Student: The target is 4a-hydroxytetrahydrobiopterin dehydratase from Blepharisma stoltei.

Target sequence: MQINQYGLSIIKMLRKFASQVSLNQLKELKSLLPSWSVSHDSSELRKTFYFNNSQEAWDFVETVGKIAAKNQCPPAWSLSHNSVAIKFPPESKQELTNGQVWLASFMDKAGAHIKQDESMAD

Starting minibinder sequence: SNFFKRLIKEIFKAIADPNKTYSQALSFIRRVIEESLDYVENNPVTKEDVKEVEKLGKDIERLRKITLKQLVEKIASQ

In silico complex, binder last:
């Protein structure tokens, strides 16, 4: 089969892009989520959020729960007084998804925002 | 041909899937590029197709080097 000059040009460009960068998920997770505990095999994320009072903890769970449900990426979590313990993935033997990594990043922002607003409302 | 116009849009949509792992997103990108090479070897392509690939060249290079942060940001924008 004869490939025309346009095909040769496209092949040259695409061959340049055919390889992947070496995967280093552990390093990328630690960089993206520096406040989270990342398991040695990079398969699990854990963090406990501590709030000034139980209302902040409930507001956090409500805000994050709505977003997790909307995006179908819920954590395993537990609320104890003024703290919320988070684990991704929610079940053992599941793989960590990109949506769960995103939600962990969202949780950091939500937690900071809630503490800022409700402490000022005092 | 519409192949290359669809290629980049479908890649971005598919890799921004919150249910994918990082490894799955990278493997999908590589597979689509390899399928594109097969397409060019088996189908006549035009000057317009070259222009489409060149026009999207920065997007193709970005996909090859995509980081977990970039995938997370793409998911967030949906």
């Amino acid at each position: 089969m004869q490939i025309n000059q346009y095909g040769l040009s496209i092949i040259k460009m695409l061959r340049k892009f055919a390889s992947q960068v070496s995967l280093n998920q552990l390093k990328e997770l630690k960089s993206l989520l520096p406040s989270w505990s990342v398991s040695h095999d990079s398969s699990e994320l854990r963090k406990t959020f501590y709030f000034n009072n139980s209302q902040e903890a409930w507001d956090f769970v409500e805000t994050v729960g709505k977003i997790a449900a909307k995006n179908q990426c819920p954590p395993a979590w537990s609320l104890s007084h003024n703290s919320v313990a988070i684990k991704f993935p929610p079940e053992s033997k599941q793989e960590l998804t990109n949506g769960q990594v995103w939600l962990a990043s969202f949780m950091d922002k939500a937690g900071a925002h809630i503490k800022q607003d409700e402490s000022m409302a005092d | 041909s519409n192949f290359f116009k669809r290629l980049i849009k479908e890649i971005f949509k598919a890799i921004a899937d919150p249910n994918k792992t990082y490894s799955q997103a990278l493997s999908f990108i590589r597979r689509v590029i390899e399928e594109s090479l097969d397409y060019v070897e088996n189908n006549p392509v035009t000057k317009e197709d070259v222009k489409e690939v060149e026009k999207l060249g920065k997007d193709i290079e970005r996909l090859r080097k995509i980081t977990l942060k970039q995938l997370v940001e793409k998911i967030a924008s949906q």

All structures and binding outcomes here are computed predictions, not measurements.

Is the F4L, L68I variant a downgrade from the starting design? Binder Phe4 rests on target Ile10, while binder Leu68 has no stable partner.

Tutor: Yes, a predicted downgrade, so the start remains the incumbent. Ile68 reaches target Trp102, but Leu4 only grazes Ile10, and binder Pro18 loses its backbone hydrogen bond to target Thr97. Either change could be responsible.

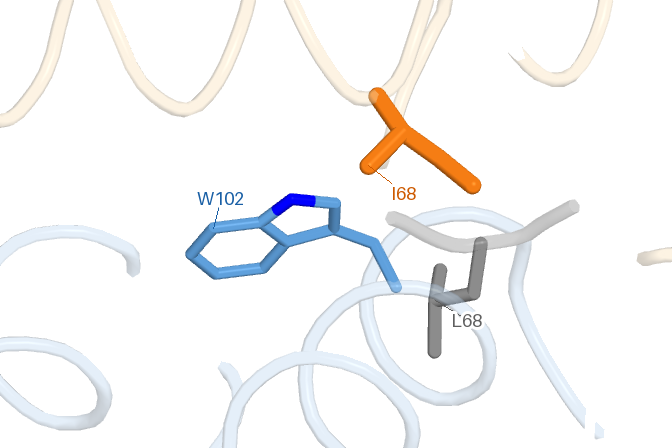
L68I beside target Trp102, with the old side chain gray, the new one orange and target residues blue. In every panel, a dashed line is a polar contact in that particular model; some don't hold up in repeat predictions, and the text doesn't count them.

Student: Which way do I60A and I66L shift affinity? Ile60 lies against target Phe17; Ile66 makes no lasting contact.

Tutor: Downward; predicted affinity drops. Ala60 still meets Phe17, but binder Leu37 leaves target Leu14, and binder Val40 and Val45 leave target Ile10, suggesting disturbed hydrophobic packing farther away.

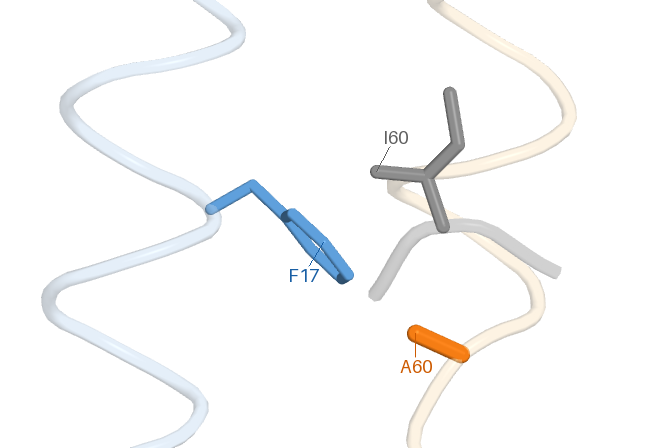
I60A beside target Phe17.

Student: Leu26 brushes target Leu23, Leu37 covers target Ile11 and Leu14, and Leu68 lacks a partner. Claim: the L26F, L37F, L68I variant binds better. Agree or disagree?

Tutor: Disagree; it is predicted to bind worse. Phe26 meets target Gln25 and Glu28, Phe37 adds target Arg15, and Ile68 skims target Leu32. Pro18 again loses its Thr97 bond, so the added contacts may come at the expense of fit.

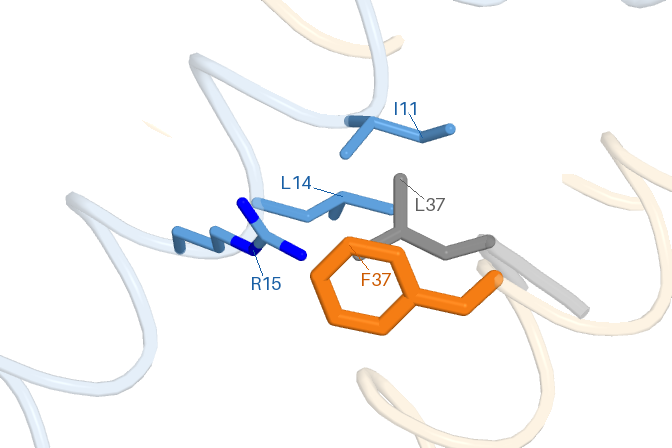
L37F with target Ile11, Leu14 and Arg15.

Student: Does the V45A variant hold on more tightly? This loop valine touches target Tyr6 and Ile10, and its backbone hydrogen-bonds to target Asn4.

Tutor: Seemingly not; its modelled grip stays similar, and the incumbent stands. Ala45 gives up Ile10 but keeps Tyr6 and the backbone bond, so valine's extra bulk appears dispensable.

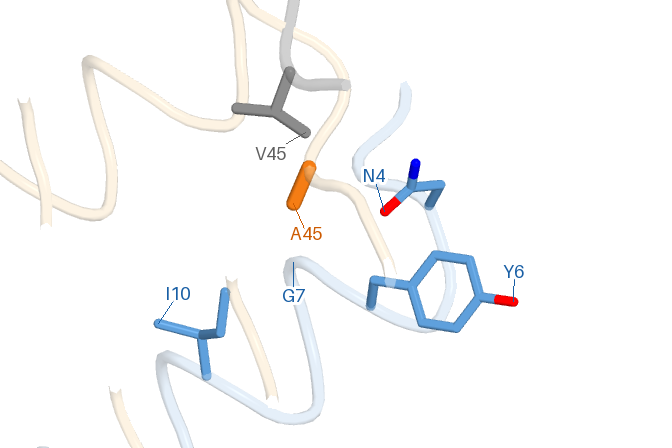
V45A among target Asn4, Tyr6, Gly7 and Ile10.

Student: Should R30I count as a downgrade? Arg30, in the binder's second helix, has no consistent target contact.

Tutor: Yes, a computed downgrade. Ile30 gains target Val21, while Pro18's bond to Thr97 disappears. A new hydrophobic contact apparently need not repay what it disturbs.

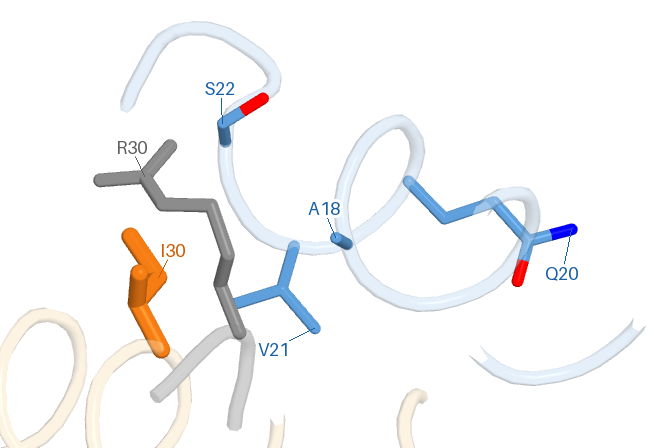
R30I near target Ala18, Gln20, Val21 and Ser22.

Student: Predict how D17Y, K20Y and L68V shift affinity. Asp17 grazes target Asn98, Lys20 bonds to it backbone to backbone, and Leu68 is unengaged.

Tutor: Downward; affinity is expected to drop. Val68 meets target Leu32, but both tyrosines only skim the target. The loop loses backbone bonds to Asn98 and Thr97, a plausible cost.

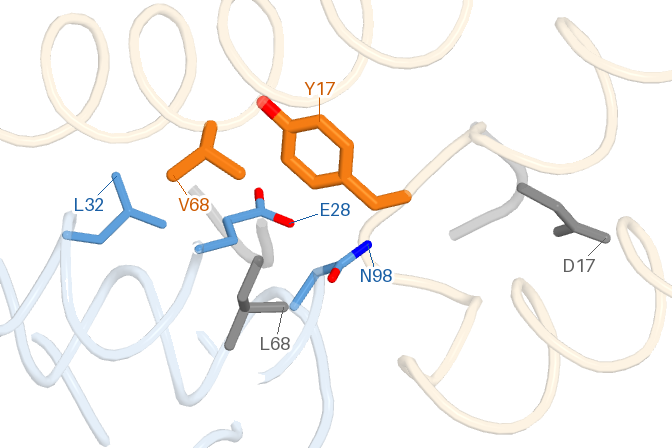
L68V and D17Y with target Glu28, Leu32 and Asn98.

Student: Claim: R30N, L37W and V50E improve on the incumbent. Arg30 lacks a partner, Leu37 covers target Ile11 and Leu14, and Val50 touches target Tyr6 and Ile10. Agree?

Tutor: Disagree; predicted binding is worse. No reliable bound arrangement emerges, so the new contacts are unknown. Burying glutamate's charge or crowding in tryptophan could be to blame.

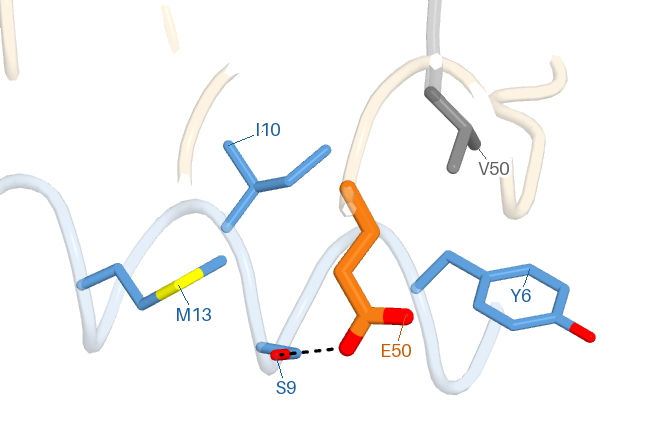
V50E near target Tyr6, Ser9, Ile10 and Met13.

Student: Do V53P, E54F and K65Y tighten the hold? In the third helix, Val53 touches target Ile10 and Met13, Glu54 touches Met13, and Lys65 has no regular partner.

Tutor: Seemingly not; the computed grip is similar, and the incumbent stays. Pro53 keeps only Ile10, Phe54 grazes Met13, and Tyr65 remains unengaged. Proline usually strains helices, and the contacts don't explain this tolerance.

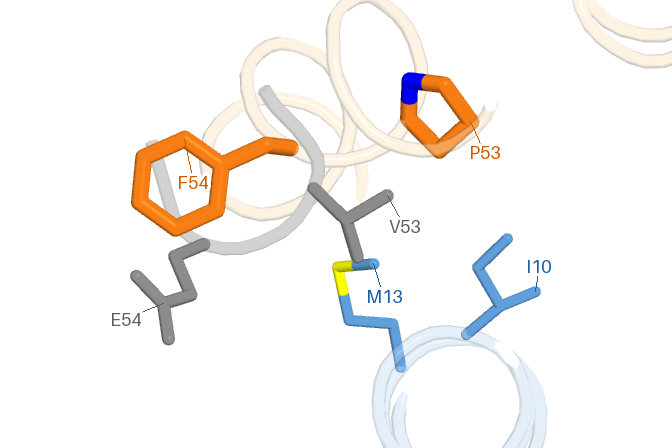
V53P and E54F with target Ile10 and Met13.

Student: Is the F28L, V72K variant a downgrade? Neither Phe28, in the second helix, nor Val72, in the third, holds a target contact.

Tutor: No, a large predicted upgrade, and it becomes the incumbent. Lys72 lies against target Leu32, while Leu28 stays off the interface. The binder repositions: its Leu26 gains target Ala18 and Ser22, its Tyr22 trades target Glu28 for Thr97, and its Pro18 loses backbone bonds. The new seating may explain the gain, though neither change can be credited alone.

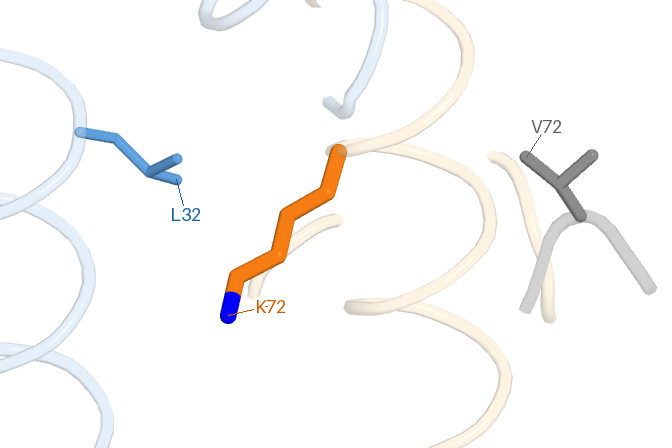
V72K beside target Leu32.

Student: Which way do I33V, P44T and I75H move affinity? Ile33 now touches target Leu14 and Arg15, and Pro44 brushes target Met1 and Asn4. Ile75 meets target Trp102 and Ser105, with a backbone bond to Lys109.

Tutor: Sharply downward, by prediction. Val33 keeps only Leu14, Thr44 brushes Asn4, and His75 loses the Lys109 bond. Binder Tyr22 also releases target Leu96 and Thr97, so several losses probably add up.

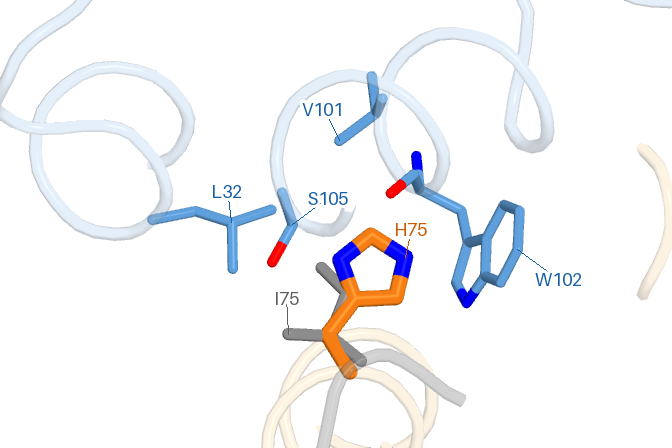
I75H among target Leu32, Val101, Trp102 and Ser105.

Student: Claim: the K20M, V32I variant binds better. Lys20 now skims target Thr97 and Asn98, and Val32 rests on target Leu14. Agree?

Tutor: Disagree; modelled binding is far worse. Met20 makes a backbone bond with Asn98, but Ile32 loses Leu14. The binder shifts and sheds the recently gained Tyr22 and Leu26 contacts, which new loop bonds apparently cannot replace.

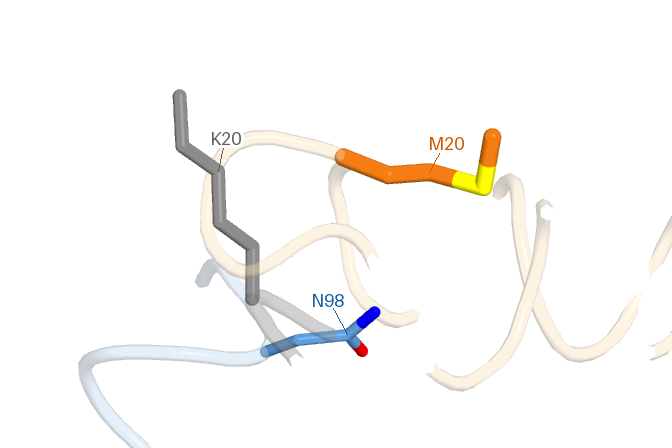
K20M beside target Asn98.

Student: Do N19Y, L71T and Q78W strengthen the grip? Asn19 is unengaged, and Leu71 touches target Asn98, Val101 and Trp102. Terminal Gln78 nestles against target Trp102, Ser105, Phe106 and Lys109, hydrogen-bonding to all but Phe106.

Tutor: Seemingly not; the predicted grip loosens greatly. Tyr19 finds no partner, and Thr71 swaps hydrophobic packing for a bond to Asn98. Trp78 still lies against the target but lacks glutamine's hydrogen bonds, probably part of the cost.

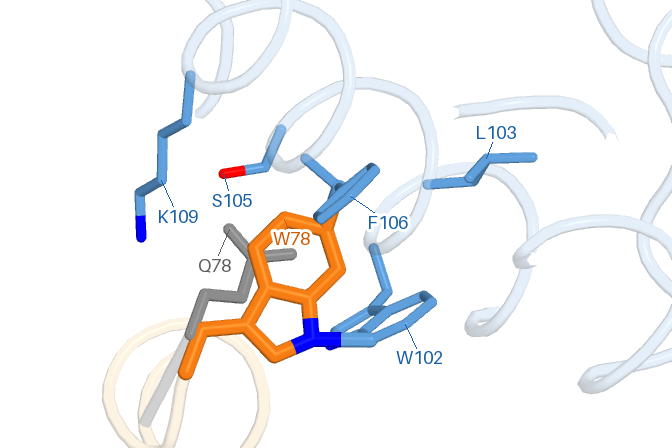
Q78W with target Trp102, Leu103, Ser105, Phe106 and Lys109.

Student: Is N19E with Q78N a downgrade? They replace the same unengaged asparagine and hydrogen-bonded glutamine.

Tutor: Yes, a predicted downgrade. Glu19 grazes target Gln72 and Thr97, Asn78 has no lasting contact, and the binder shifts. Asparagine keeps the amide but may be too short to place it.

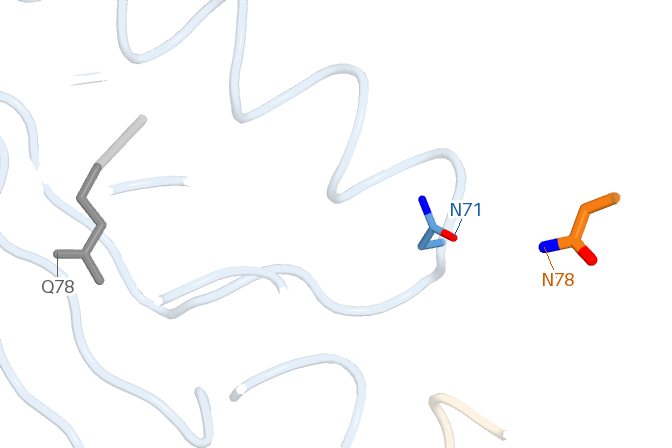
Q78N with target Asn71.

Student: Predict the direction for K20M, I29V and T46S. Lys20 skims target Thr97 and Asn98, Ile29 sits against target Phe17, Ala18 and Val21, and Thr46 brushes target Tyr6.

Tutor: Downward; computed affinity falls steeply. The binder moves, Val29 meets target Leu23 instead, Met20 again bonds to Asn98, and Ser46 still brushes Tyr6. Both K20M variants lose the Tyr22 and Leu26 contacts, making methionine a suspect, though it is never tested alone.

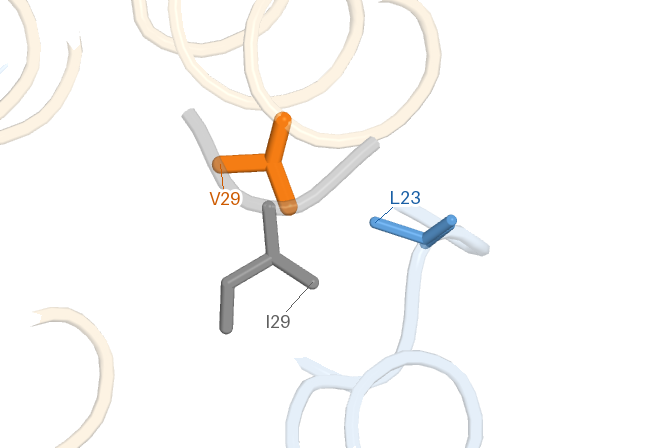
I29V beside target Leu23.

Student: Claim: N2F, F12E and T46S give a better binder. Asn2 and Phe12, in the first helix, lack stable target contacts; Thr46 brushes target Tyr6. Agree?

Tutor: Agree; it is predicted to bind better and becomes the incumbent. Phe2 and Glu12 stay off the interface, and Ser46 just brushes Tyr6. Elsewhere, binder Thr21 and Ser23 engage target Asn98, while binder Phe4 and Tyr22 lose contacts. The benefit looks indirect, and its source is unclear.

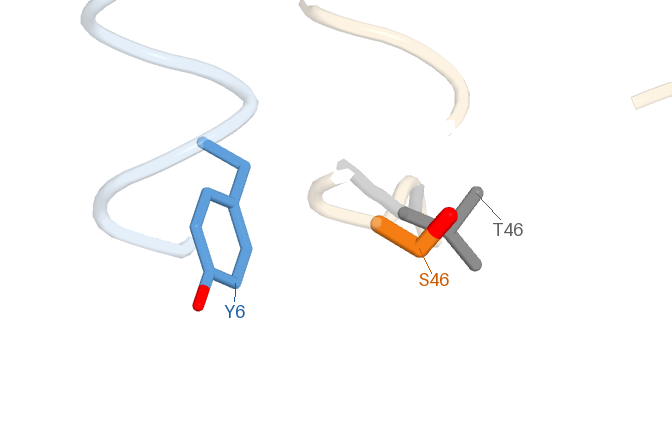
T46S beside target Tyr6.

Student: Does the I33V, K47W variant hold more tightly? Ile33 now covers target Leu14, Phe17 and Ala18; Lys47 lies along target Tyr6.

Tutor: Seemingly not; its modelled grip loosens. Trp47 keeps Tyr6, but Val33 reaches only Leu14, as in the earlier I33V variant. Valine is probably too small for this hydrophobic patch.

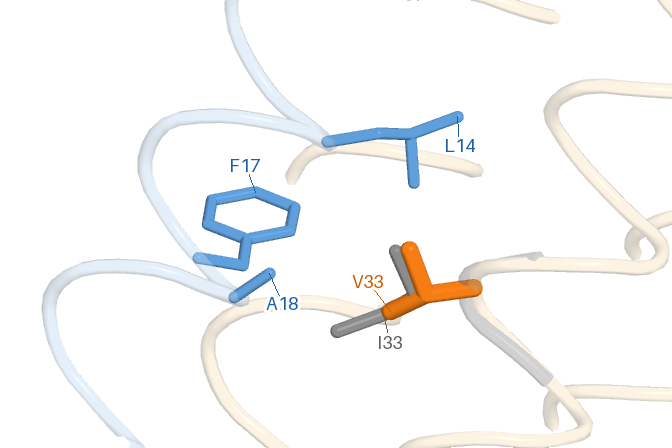
I33V with target Leu14, Phe17 and Ala18.

Student: Is L37I a downgrade? Leu37 still covers target Ile11 and Leu14.

Tutor: Yes, a predicted downgrade. Ile37 keeps Leu14 but loses Ile11. The side chains are equal in size, so leucine's branching farther from the backbone likely fits better.

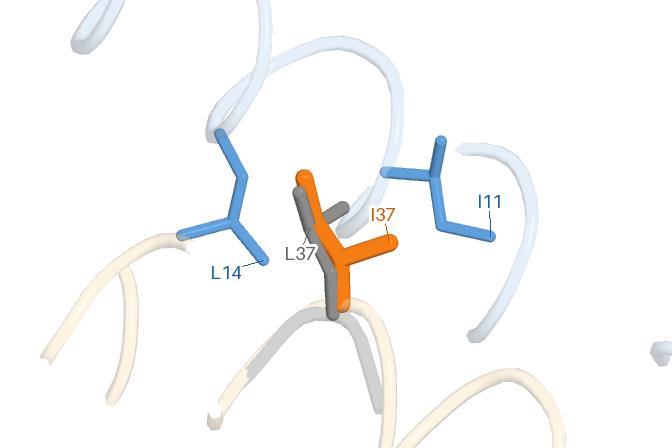
L37I with target Ile11 and Leu14.

Student: Which way does Q78T shift affinity? Gln78 retains its network with target Trp102, Ser105, Phe106 and Lys109.

Tutor: Downward; predicted affinity drops greatly. Thr78 keeps only Trp102 packing and a Lys109 bond, and binder Ile75 loses Ser105. This lone change suggests that glutamine's reach and hydrogen bonding matter.

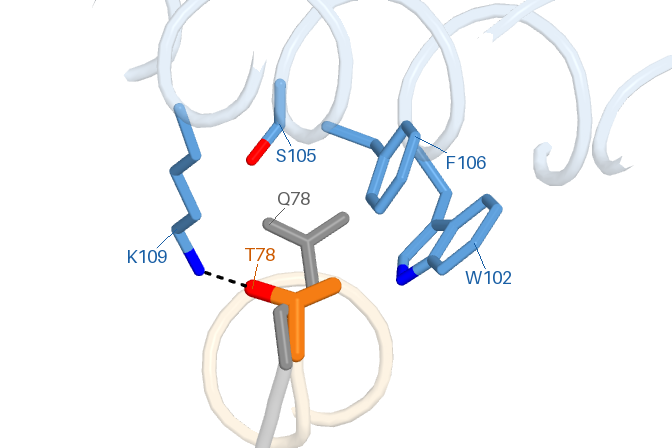
Q78T with target Trp102, Ser105, Phe106 and Lys109.

Student: Claim: Q70K beats the incumbent. Gln70, in the third helix, has no stable target partner. Agree or disagree?

Tutor: Agree; computed binding improves, and the change is kept. Lys70 has no stable partner either, so the contacts don't explain the gain.

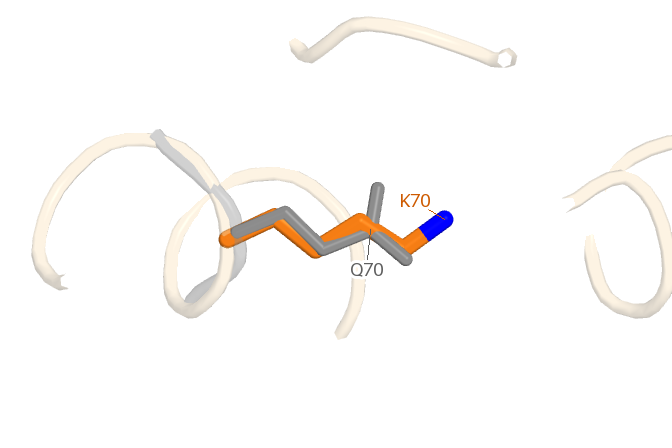
Q70K, with no target residue close enough to draw.

Student: Which design is best overall?

Tutor: The one carrying N2F, F12E, F28L, T46S, Q70K and V72K. It is predicted to bind far better than the start, with a confidently modelled interface.

Its sequence: SFFFKRLIKEIEKAIADPNKTYSQALSLIRRVIEESLDYVENNPVSKEDVKEVEKLGKDIERLRKITLKKLKEKIASQ

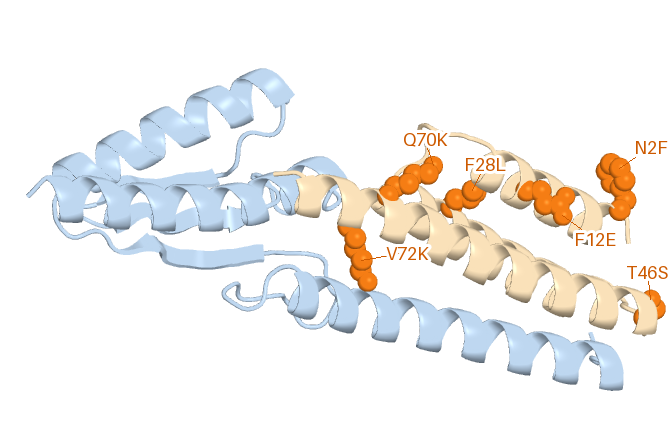
The final complex, with the target pale blue, the binder pale orange and side chains that differ from the start as orange spheres.

Student: What does this target want from a binder?

Tutor: The predictions favor aliphatic side chains along the target helix from Tyr6 to Ala18, supplied by binder Ile33, Leu37, Val40, Val50 and Val53. Shape appears to count: isoleucine suits position 33 and leucine suits 37, whereas 45, which bonds through its backbone, tolerates alanine.

At the binder's tail, they favor hydrophobic Ile75 against target Leu32 and Trp102, and the long amide of Gln78 among target Trp102, Ser105, Phe106 and Lys109. In the final model, binder Lys72 also forms a salt bridge with target Glu28, binder Arg30 hydrogen-bonds to target Ser22 and Gln25, and binder residues 21 to 23 hold target Asn98.

They disfavor replacing Gln78 with shorter or aromatic residues, turning Arg30 into isoleucine, and variants that trim Ile29 or Ile33, enlarge Leu37 or replace Lys20, though that last group always involves other changes. Positions with little direct contact deserve attention too, since every retained change starts at one.